The target is a Lar family restriction alleviation protein from Anaerotruncus rubiinfantis: MADLKPCPFCGSKAEYIERGNEHTGLKETSVHCTSCGTKQVHKWLKYKFDFDFVREKTIEAWNRRITNG

The starting design is a 90-residue minibinder: MEEEAEIRVEEDAGGFRVFIYYNNKNGEPVSYELTYKGPPSREIKRRMLEWTADYLRYIIEEVEDENPEEARILRRIYRRILRMLRRLEQ

Predicted starting complex, target first:
Amino acid sequence: MADLKPCPFCGSKAEYIERGNEHTGLKETSVHCTSCGTKQVHKWLKYKFDFDFVREKTIEAWNRRITNG
Amino acid sequence: MEEEAEIRVEEDAGGFRVFIYYNNKNGEPVSYELTYKGPPSREIKRRMLEWTADYLRYIIEEVEDENPEEARILRRIYRRILRMLRRLEQ
Repeated sequence: MADLKPCPFCGSKAEYIERGNEHTGLKETSVHCTSCGTKQVHKWLKYKFDFDFVREKTIEAWNRRITNG
Repeated sequence: MEEEAEIRVEEDAGGFRVFIYYNNKNGEPVSYELTYKGPPSREIKRRMLEWTADYLRYIIEEVEDENPEEARILRRIYRRILRMLRRLEQ
């Protein structure tokens, strides 16, 4: 995703990953640094809305750095 | 000893992990994990906890009008993170 800020620890690119299947209702979304492996993982149980919502929240969590950036 | 695990922090020589678990407005479990791989310096642990706190402030603002019970749980977790940050600086 082009909208991900770089990893705050090493400055390398981050990648967004989503996994899920409609039969279980489990969604897993994450962002990880491609170099150092720092990651945020979210698990969403029984969301029936859509991946656009969980993707937006996942990207916001990674990009959220209010204090010294 | 089966206390609700709303926040857990784990560290060892190879990593530092922050876990948050709670039920959302529909009673559905939600989990969040932030993981650093590698030896965690004090500064890295501080930044990990601060990053988590900043995220919680955002979520609290998103939910507080529609679900004050969820916001109360998230504020309790947020306060525990602040306490951890204060202990880290001692």

The binder's third strand pairs, backbone to backbone, with target Lys39, Val41 and Lys43. Its first helix covers target Pro8 and Phe9 and runs alongside target Lys57 to Arg65. All structures and mutation effects here are computed, not measured. Each mutant is built on the running best, initially the starting design, and residues belong to the binder unless marked as the target's.

## Mutant 1

Threonine 35 goes to aspartate, tryptophan 51 to glutamine and tyrosine 58 to aspartate. Thr35 pairs with target Lys39. On the helix, Trp51 nestles among target Pro8, Phe9, Gln40, Trp62 and Arg65, and Tyr58 hydrogen-bonds to target Lys57.

The likely effect is that predicted binding gets far weaker. No reliable complex emerges. Losing the large tryptophan ring is a plausible cause, though any of the mutations could contribute.

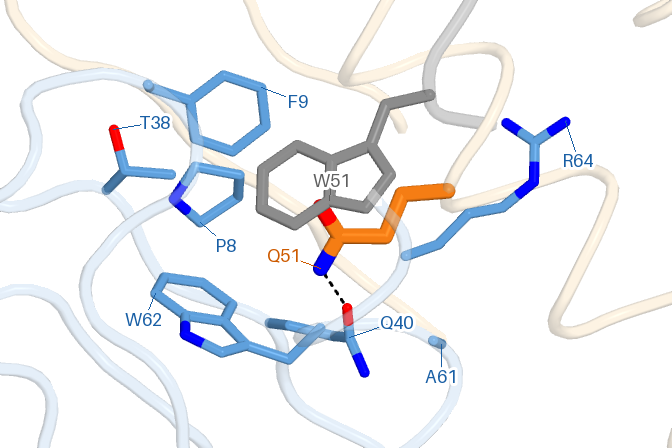
Tryptophan 51 (old side chain, gray) to glutamine (new, orange), with target residues (blue) including Pro8, Phe9 and Trp62. Only one of the repeated predictions is pictured each time, with dashes for its possible hydrogen bonds; only those that persist from model to model count as bonds in the text.

## Mutant 2

Tyrosine 32 goes to leucine and aspartate 54 to asparagine. Strand residue Tyr32 hydrogen-bonds to target Gln40 and rests against target His42; helix residue Asp54 only grazes target Arg64 to Thr67.

With these mutations in place, the modelled binder appears to fall far short of the running best. Its placement becomes uncertain, perhaps because leucine's side chain cannot hydrogen-bond.

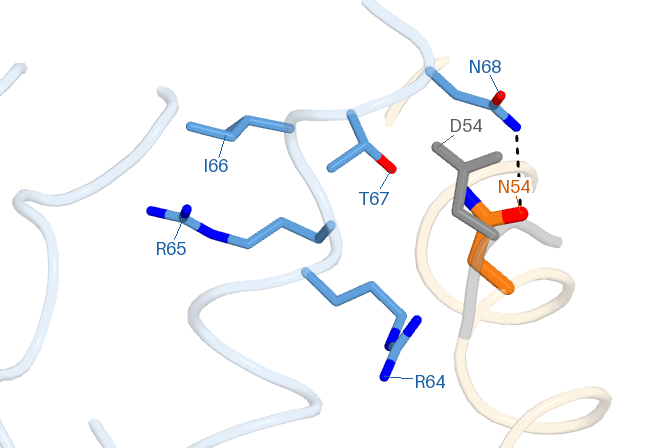
Aspartate 54 to asparagine, beside target Arg64 to Asn68.

## Mutant 3

Glutamate 28 goes to aspartate, proline 29 to alanine and tyrosine 32 to glutamate. Loop residue Glu28 brushes target Leu45, Pro29 rests on it, and Tyr32 meets target Gln40 and His42.

Predicted binding is likely equal to that of the running best. Asp28 touches target Lys46 and Ala29 pairs with target Leu45. Glu32 keeps the hydrogen bond to target Gln40, suggesting that this bond matters more than the ring.

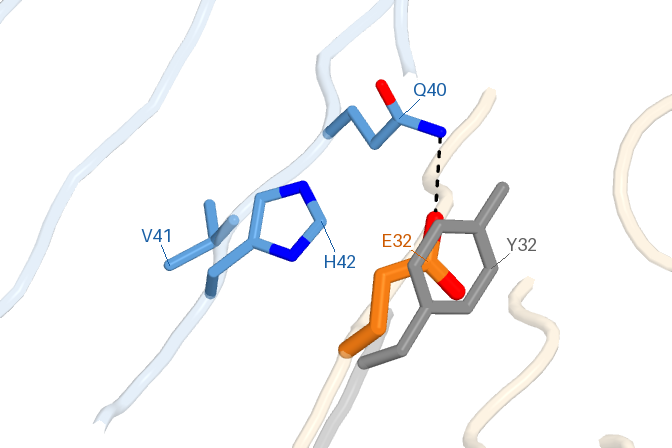
Tyrosine 32 to glutamate, beside target Gln40 and His42.

## Mutant 4

Tyrosine 32 goes to tryptophan, glutamate 33 to proline and aspartate 54 to serine. Tyr32 bonds to target Gln40, Glu33 pairs with target Val41, and Asp54 skirts the site.

If tested, this mutant is expected to come out far behind the running best. No convincing arrangement is found. Proline lacks a backbone amide hydrogen and may break the strand pairing, though its effect is not isolated.

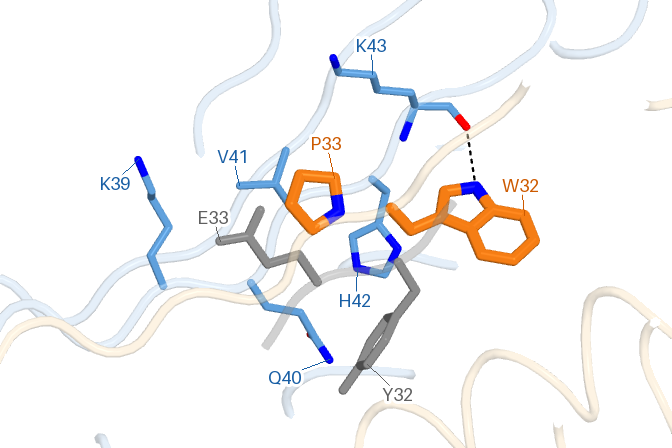
Tyrosine 32 to tryptophan and glutamate 33 to proline, opposite target Lys39 to Lys43.

## Mutant 5

Valine 30 goes to phenylalanine. This strand residue lightly touches target Lys43.

Predicted binding gets neither stronger nor weaker. Phe30 lies against target Trp44, but the aromatic contact apparently brings no net gain.

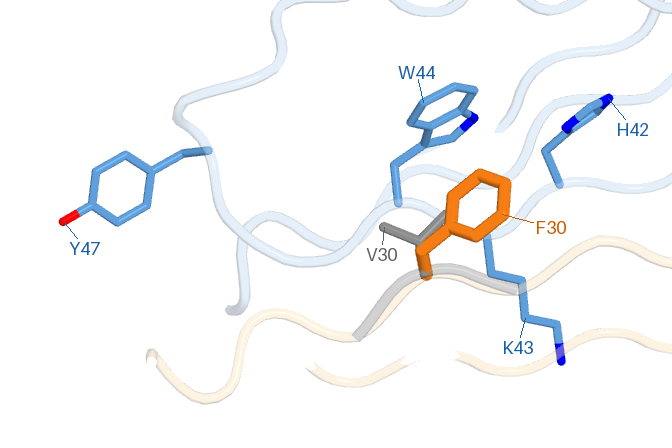
Valine 30 to phenylalanine, near target Lys43 and Trp44.

## Mutant 6

Glycine 27 goes to methionine, at a loop position without lasting target contact.

With methionine in place, the binder is predicted to outbind the running best, and the mutation is carried forward. Met27 makes no steady contact either, but Pro29 shifts from target Leu45 to Trp44, and Val30 pairs with target Lys43. The benefit may be indirect, through a less flexible loop.

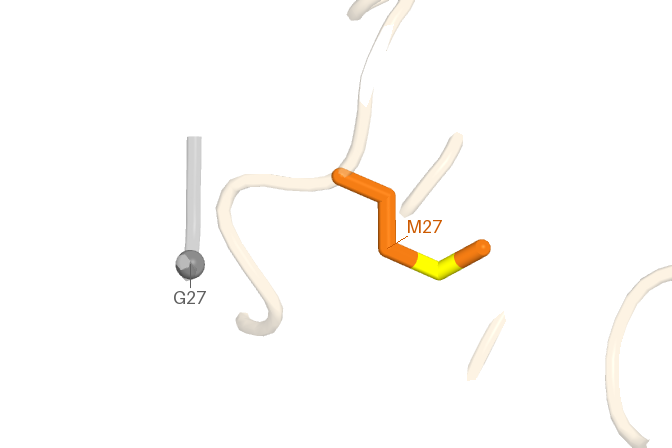
Glycine 27 to methionine, with the old binder overlaid on the new pose.

## Mutant 7

Leucine 34 goes to asparagine and glutamate 62 to tryptophan. Leu34, on the strand, touches target Gln40; Glu62, on the helix, forms a salt bridge with target Lys57.

Computed binding is about equal to that of the running best. Asn34 keeps its contact, while Trp62 lies against target Phe49, Phe53 and Lys57, perhaps offsetting the lost salt bridge.

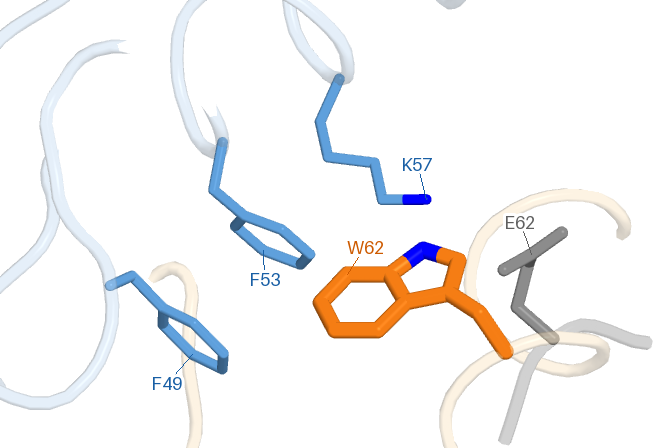
Glutamate 62 to tryptophan, with target Phe49, Phe53 and Lys57.

## Mutant 8

Tryptophan 51 goes to histidine. Trp51 fills the pocket around target Phe9 and Trp62 and hydrogen-bonds to the backbone of target Ala61 and Arg64.

This mutant is predicted to come out far behind the running best. His51 bonds to target Gln40 and touches target Trp62, but loses the other pocket contacts, and the binder shifts. The smaller ring probably cannot fill the space.

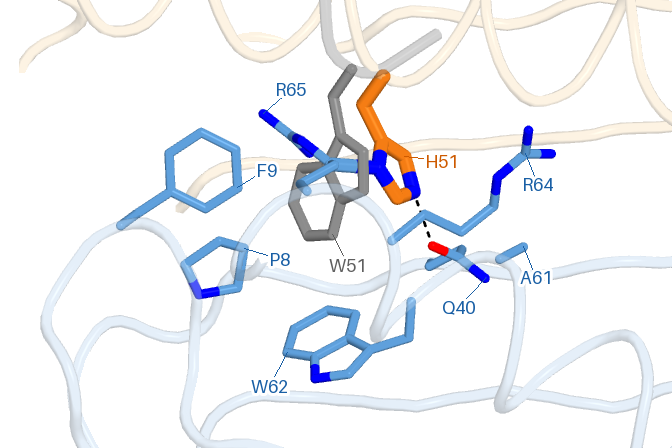
Tryptophan 51 to histidine, among target Pro8, Phe9, Gln40 and Trp62.

## Mutant 9

Methionine 1 goes to glycine and tyrosine 58 to methionine. Met1 has no stable target contact; Tyr58 hydrogen-bonds to target Lys57 and Glu60 and leans on target Arg64.

The likely effect is stronger predicted binding, and both mutations are kept. Met58 fits against target Glu60, Ala61 and Arg64. Since Gly1 makes no lasting contact, flexible nonpolar packing along the target helix is the likelier, though unproven, explanation.

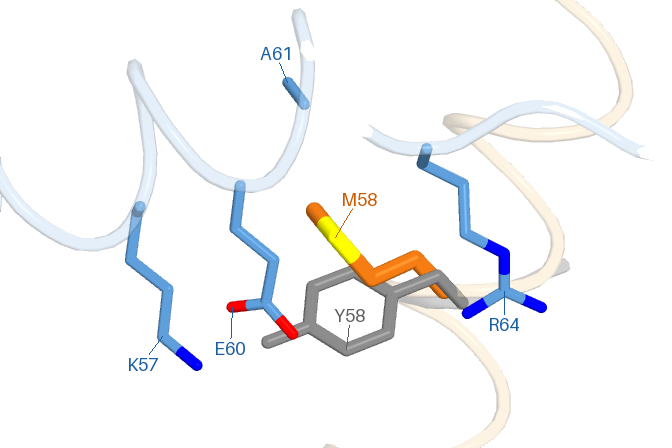
Tyrosine 58 to methionine, against target Lys57, Glu60, Ala61 and Arg64.

## Mutant 10

Asparagine 24 goes to isoleucine and glutamate 62 to aspartate. Loop residue Asn24 lies off the interface; Glu62 bridges to target Lys57 but sits near the like-charged target Glu60.

The modelled binder appears to match the running best. Ile24 stays off the interface. Asp62 keeps the salt bridge, perhaps trading lost packing for less repulsion.

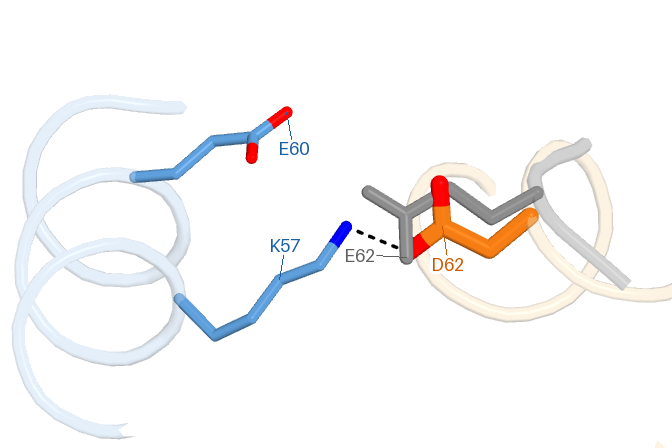
Glutamate 62 to aspartate, near target Lys57 and Glu60.

## Mutant 11

Lysine 25 goes to proline, tyrosine 32 to asparagine and arginine 57 to serine. Loop residue Lys25 grazes target Leu45, Tyr32 bonds to target Gln40, and helix residue Arg57 approaches the like-charged target Arg64.

Predicted binding is far worse than that of the running best. Pro25 and Ser57 only skim the target, and Asn32 bonds to target His42 instead of Gln40. That switch may be responsible, although proline could also distort the loop.

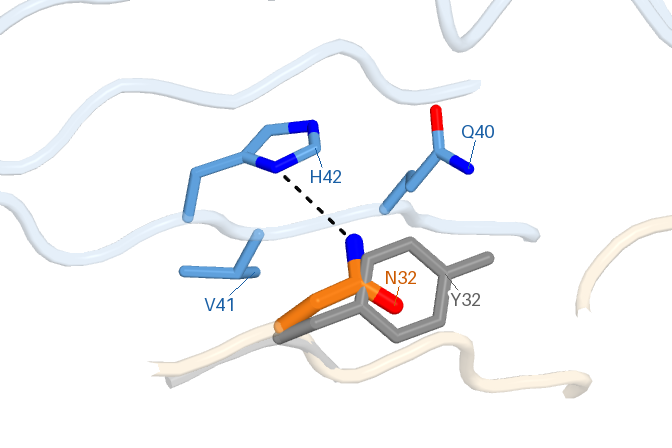
Tyrosine 32 to asparagine, beside target Gln40 and His42.

## Mutant 12

Leucine 34 goes to valine, aspartate 54 to lysine and glutamate 62 to methionine. The old residues respectively touch target Gln40, brush target Arg64 to Ile66, and bridge to target Lys57.

If tested, this mutant is expected to finish level with the running best. Val34 keeps its contact, Lys54 meets target Arg64 and Ile66, and Met62 meets target Phe53 and Lys57. Packing again seems able to replace the salt bridge.

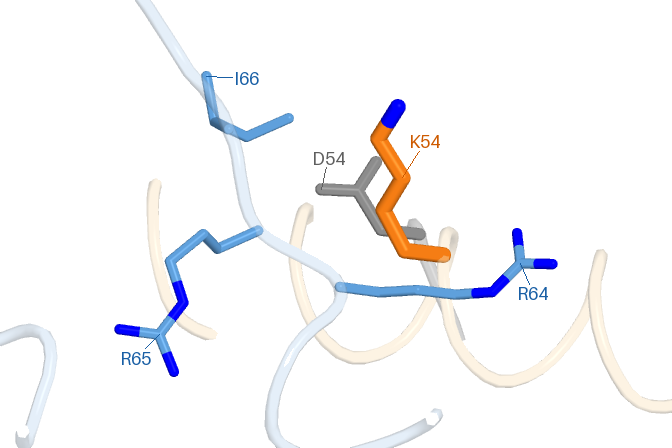
Aspartate 54 to lysine, beside target Arg64, Arg65 and Ile66.

## Mutant 13

Glutamate 28 goes to glycine. In the running best, this loop residue skims target Trp44 and Phe49.

The likely effect on computed binding is negligible. Pro29 now pairs with target Leu45, while Val30 leaves target Lys43 for Trp44, apparently an even exchange.

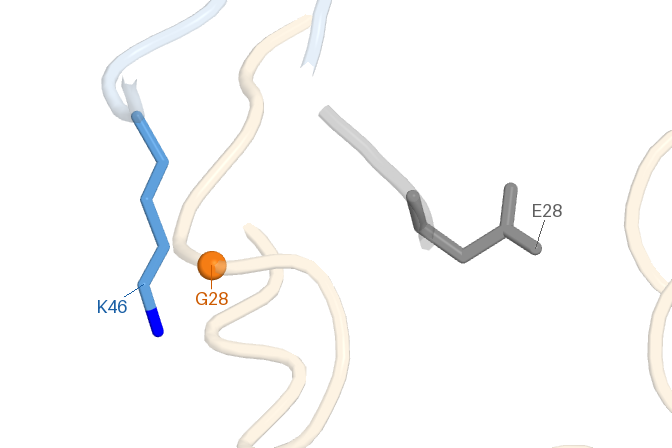
Glutamate 28 to glycine near target Lys46, with the old binder overlaid on the new pose.

## Mutant 14

Glutamate 28 goes to glycine, lysine 37 to proline and glutamate 62 to aspartate. Glu28 skims the target and Glu62 bridges to target Lys57. Lys37, in the loop after the strand, touches target Gly37 near the like-charged target Lys39.

With these in place, the binder is predicted to outbind the running best, and all three are kept. The contact exchange of mutant 13 recurs, Asp62 retains the bridge, and Pro37 rests on target Gly37. Gly28 and Asp62 appeared in neutral mutants, so proline may help by removing repulsion or stiffening the loop, though a joint effect remains possible.

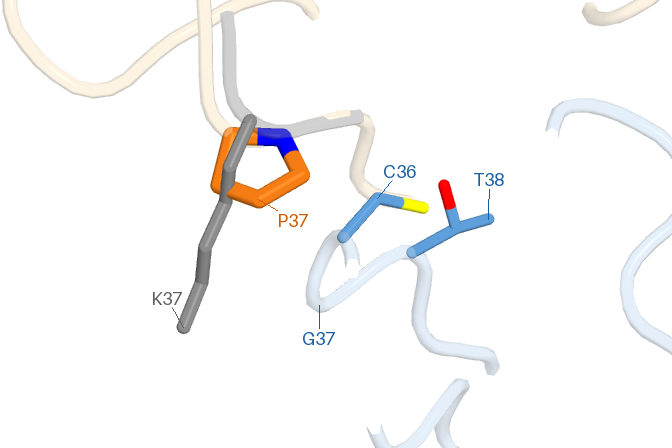
Lysine 37 to proline, beside target Cys36, Gly37 and Thr38.

## Mutant 15

Aspartate 54 goes to asparagine and arginine 57 to glutamine. Asp54 now touches target Arg64 and bonds to the backbone of target Ile66; Arg57 has no lasting contact.

Predicted binding is likely equal to that of the running best. Asn54 retains only target Arg64, which Gln57 brushes, so the backbone bond seems dispensable.

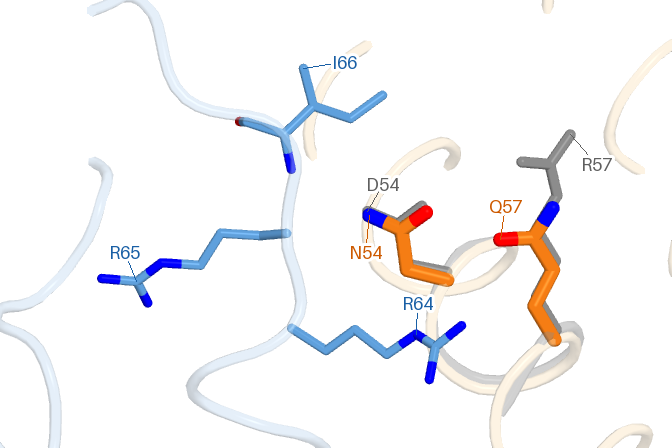
Aspartate 54 to asparagine and arginine 57 to glutamine, near target Arg64 to Ile66.

## Mutant 16

Glutamate 33 goes to serine, methionine 48 to histidine and glutamate 50 to glutamine. Glu33 pairs with target Val41. On the helix, Met48 presses against target Phe9 and Glu50 grazes target Thr67.

This mutant is expected to come out far behind the running best. Ser33 keeps the pairing and Gln50 makes no steady contact. His48 still touches target Phe9, but Tyr36 and Ile44 lose it, and Pro29 unpairs from target Leu45. Polar histidine may disrupt the hydrophobic cluster, though it is not tested alone.

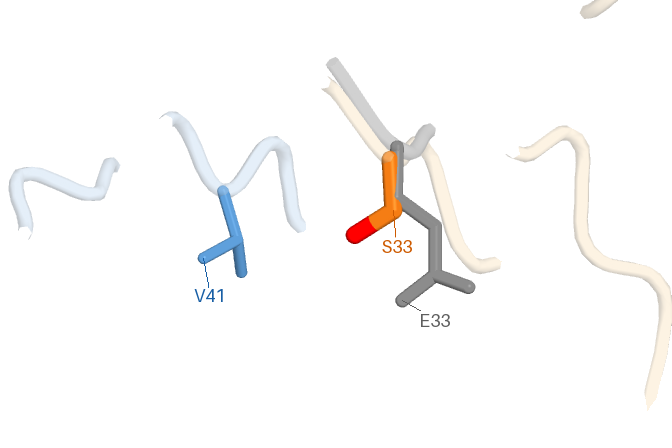
Glutamate 33 to serine, opposite target Val41.

## Mutant 17

Aspartate 12 goes to serine, asparagine 24 to isoleucine and aspartate 54 to asparagine. The first two sit in loops off the interface; Asp54 touches target Arg64 and Ile66.

Predicted binding gets neither stronger nor weaker. Of the new residues, only Asn54 contacts the target, at its Arg64. Its repeated tolerance points to Leu32 as the likelier problem in mutant 2.

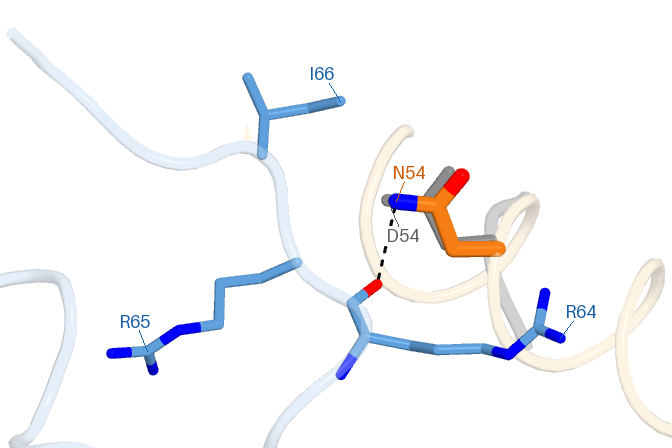
Aspartate 54 to asparagine, beside target Arg64, Arg65 and Ile66.

## What the target wants

The overall best is mutant 14: GEEEAEIRVEEDAGGFRVFIYYNNKNMGPVSYELTYPGPPSREIKRRMLEWTADYLRMIIEDVEDENPEEARILRRIYRRILRMLRRLEQ

It carries Gly1, Met27, Gly28, Pro37, Met58 and Asp62. Its interface is confidently modelled, and it is predicted to bind far better than the starting design.

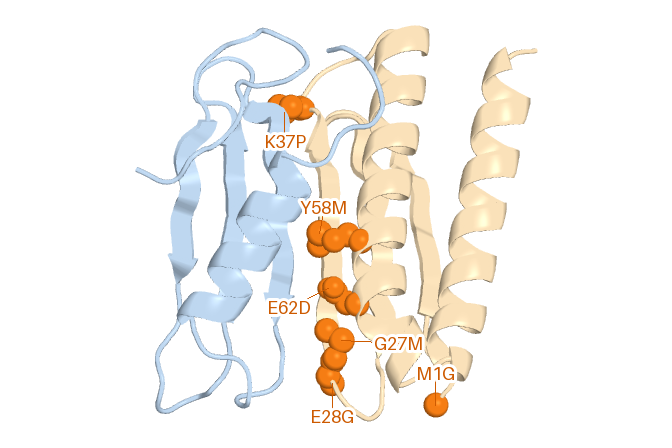
The final complex, with the target pale blue, the binder pale orange and side chains changed from the start as orange spheres.

The predictions favor a binder strand, residues 29 to 35, paired with target Lys39 to Leu45, with tyrosine or glutamate at 32 hydrogen-bonding to target Gln40. They favor tryptophan at 51, the best-supported anchor, and hydrophobic residues at 36, 44 and 48 around target Phe9. Methionine at 27 helps, while proline at 37 and methionine at 58 each belong to a favored combination. Position 54 tolerates several polar residues, and 62 accepts either an acid or a large nonpolar side chain.

The predictions argue against a smaller residue at 51 and, less certainly because those mutations came in groups, against proline in mid-strand, a polar residue at 48, or a side chain at 32 that gives up the bond to target Gln40.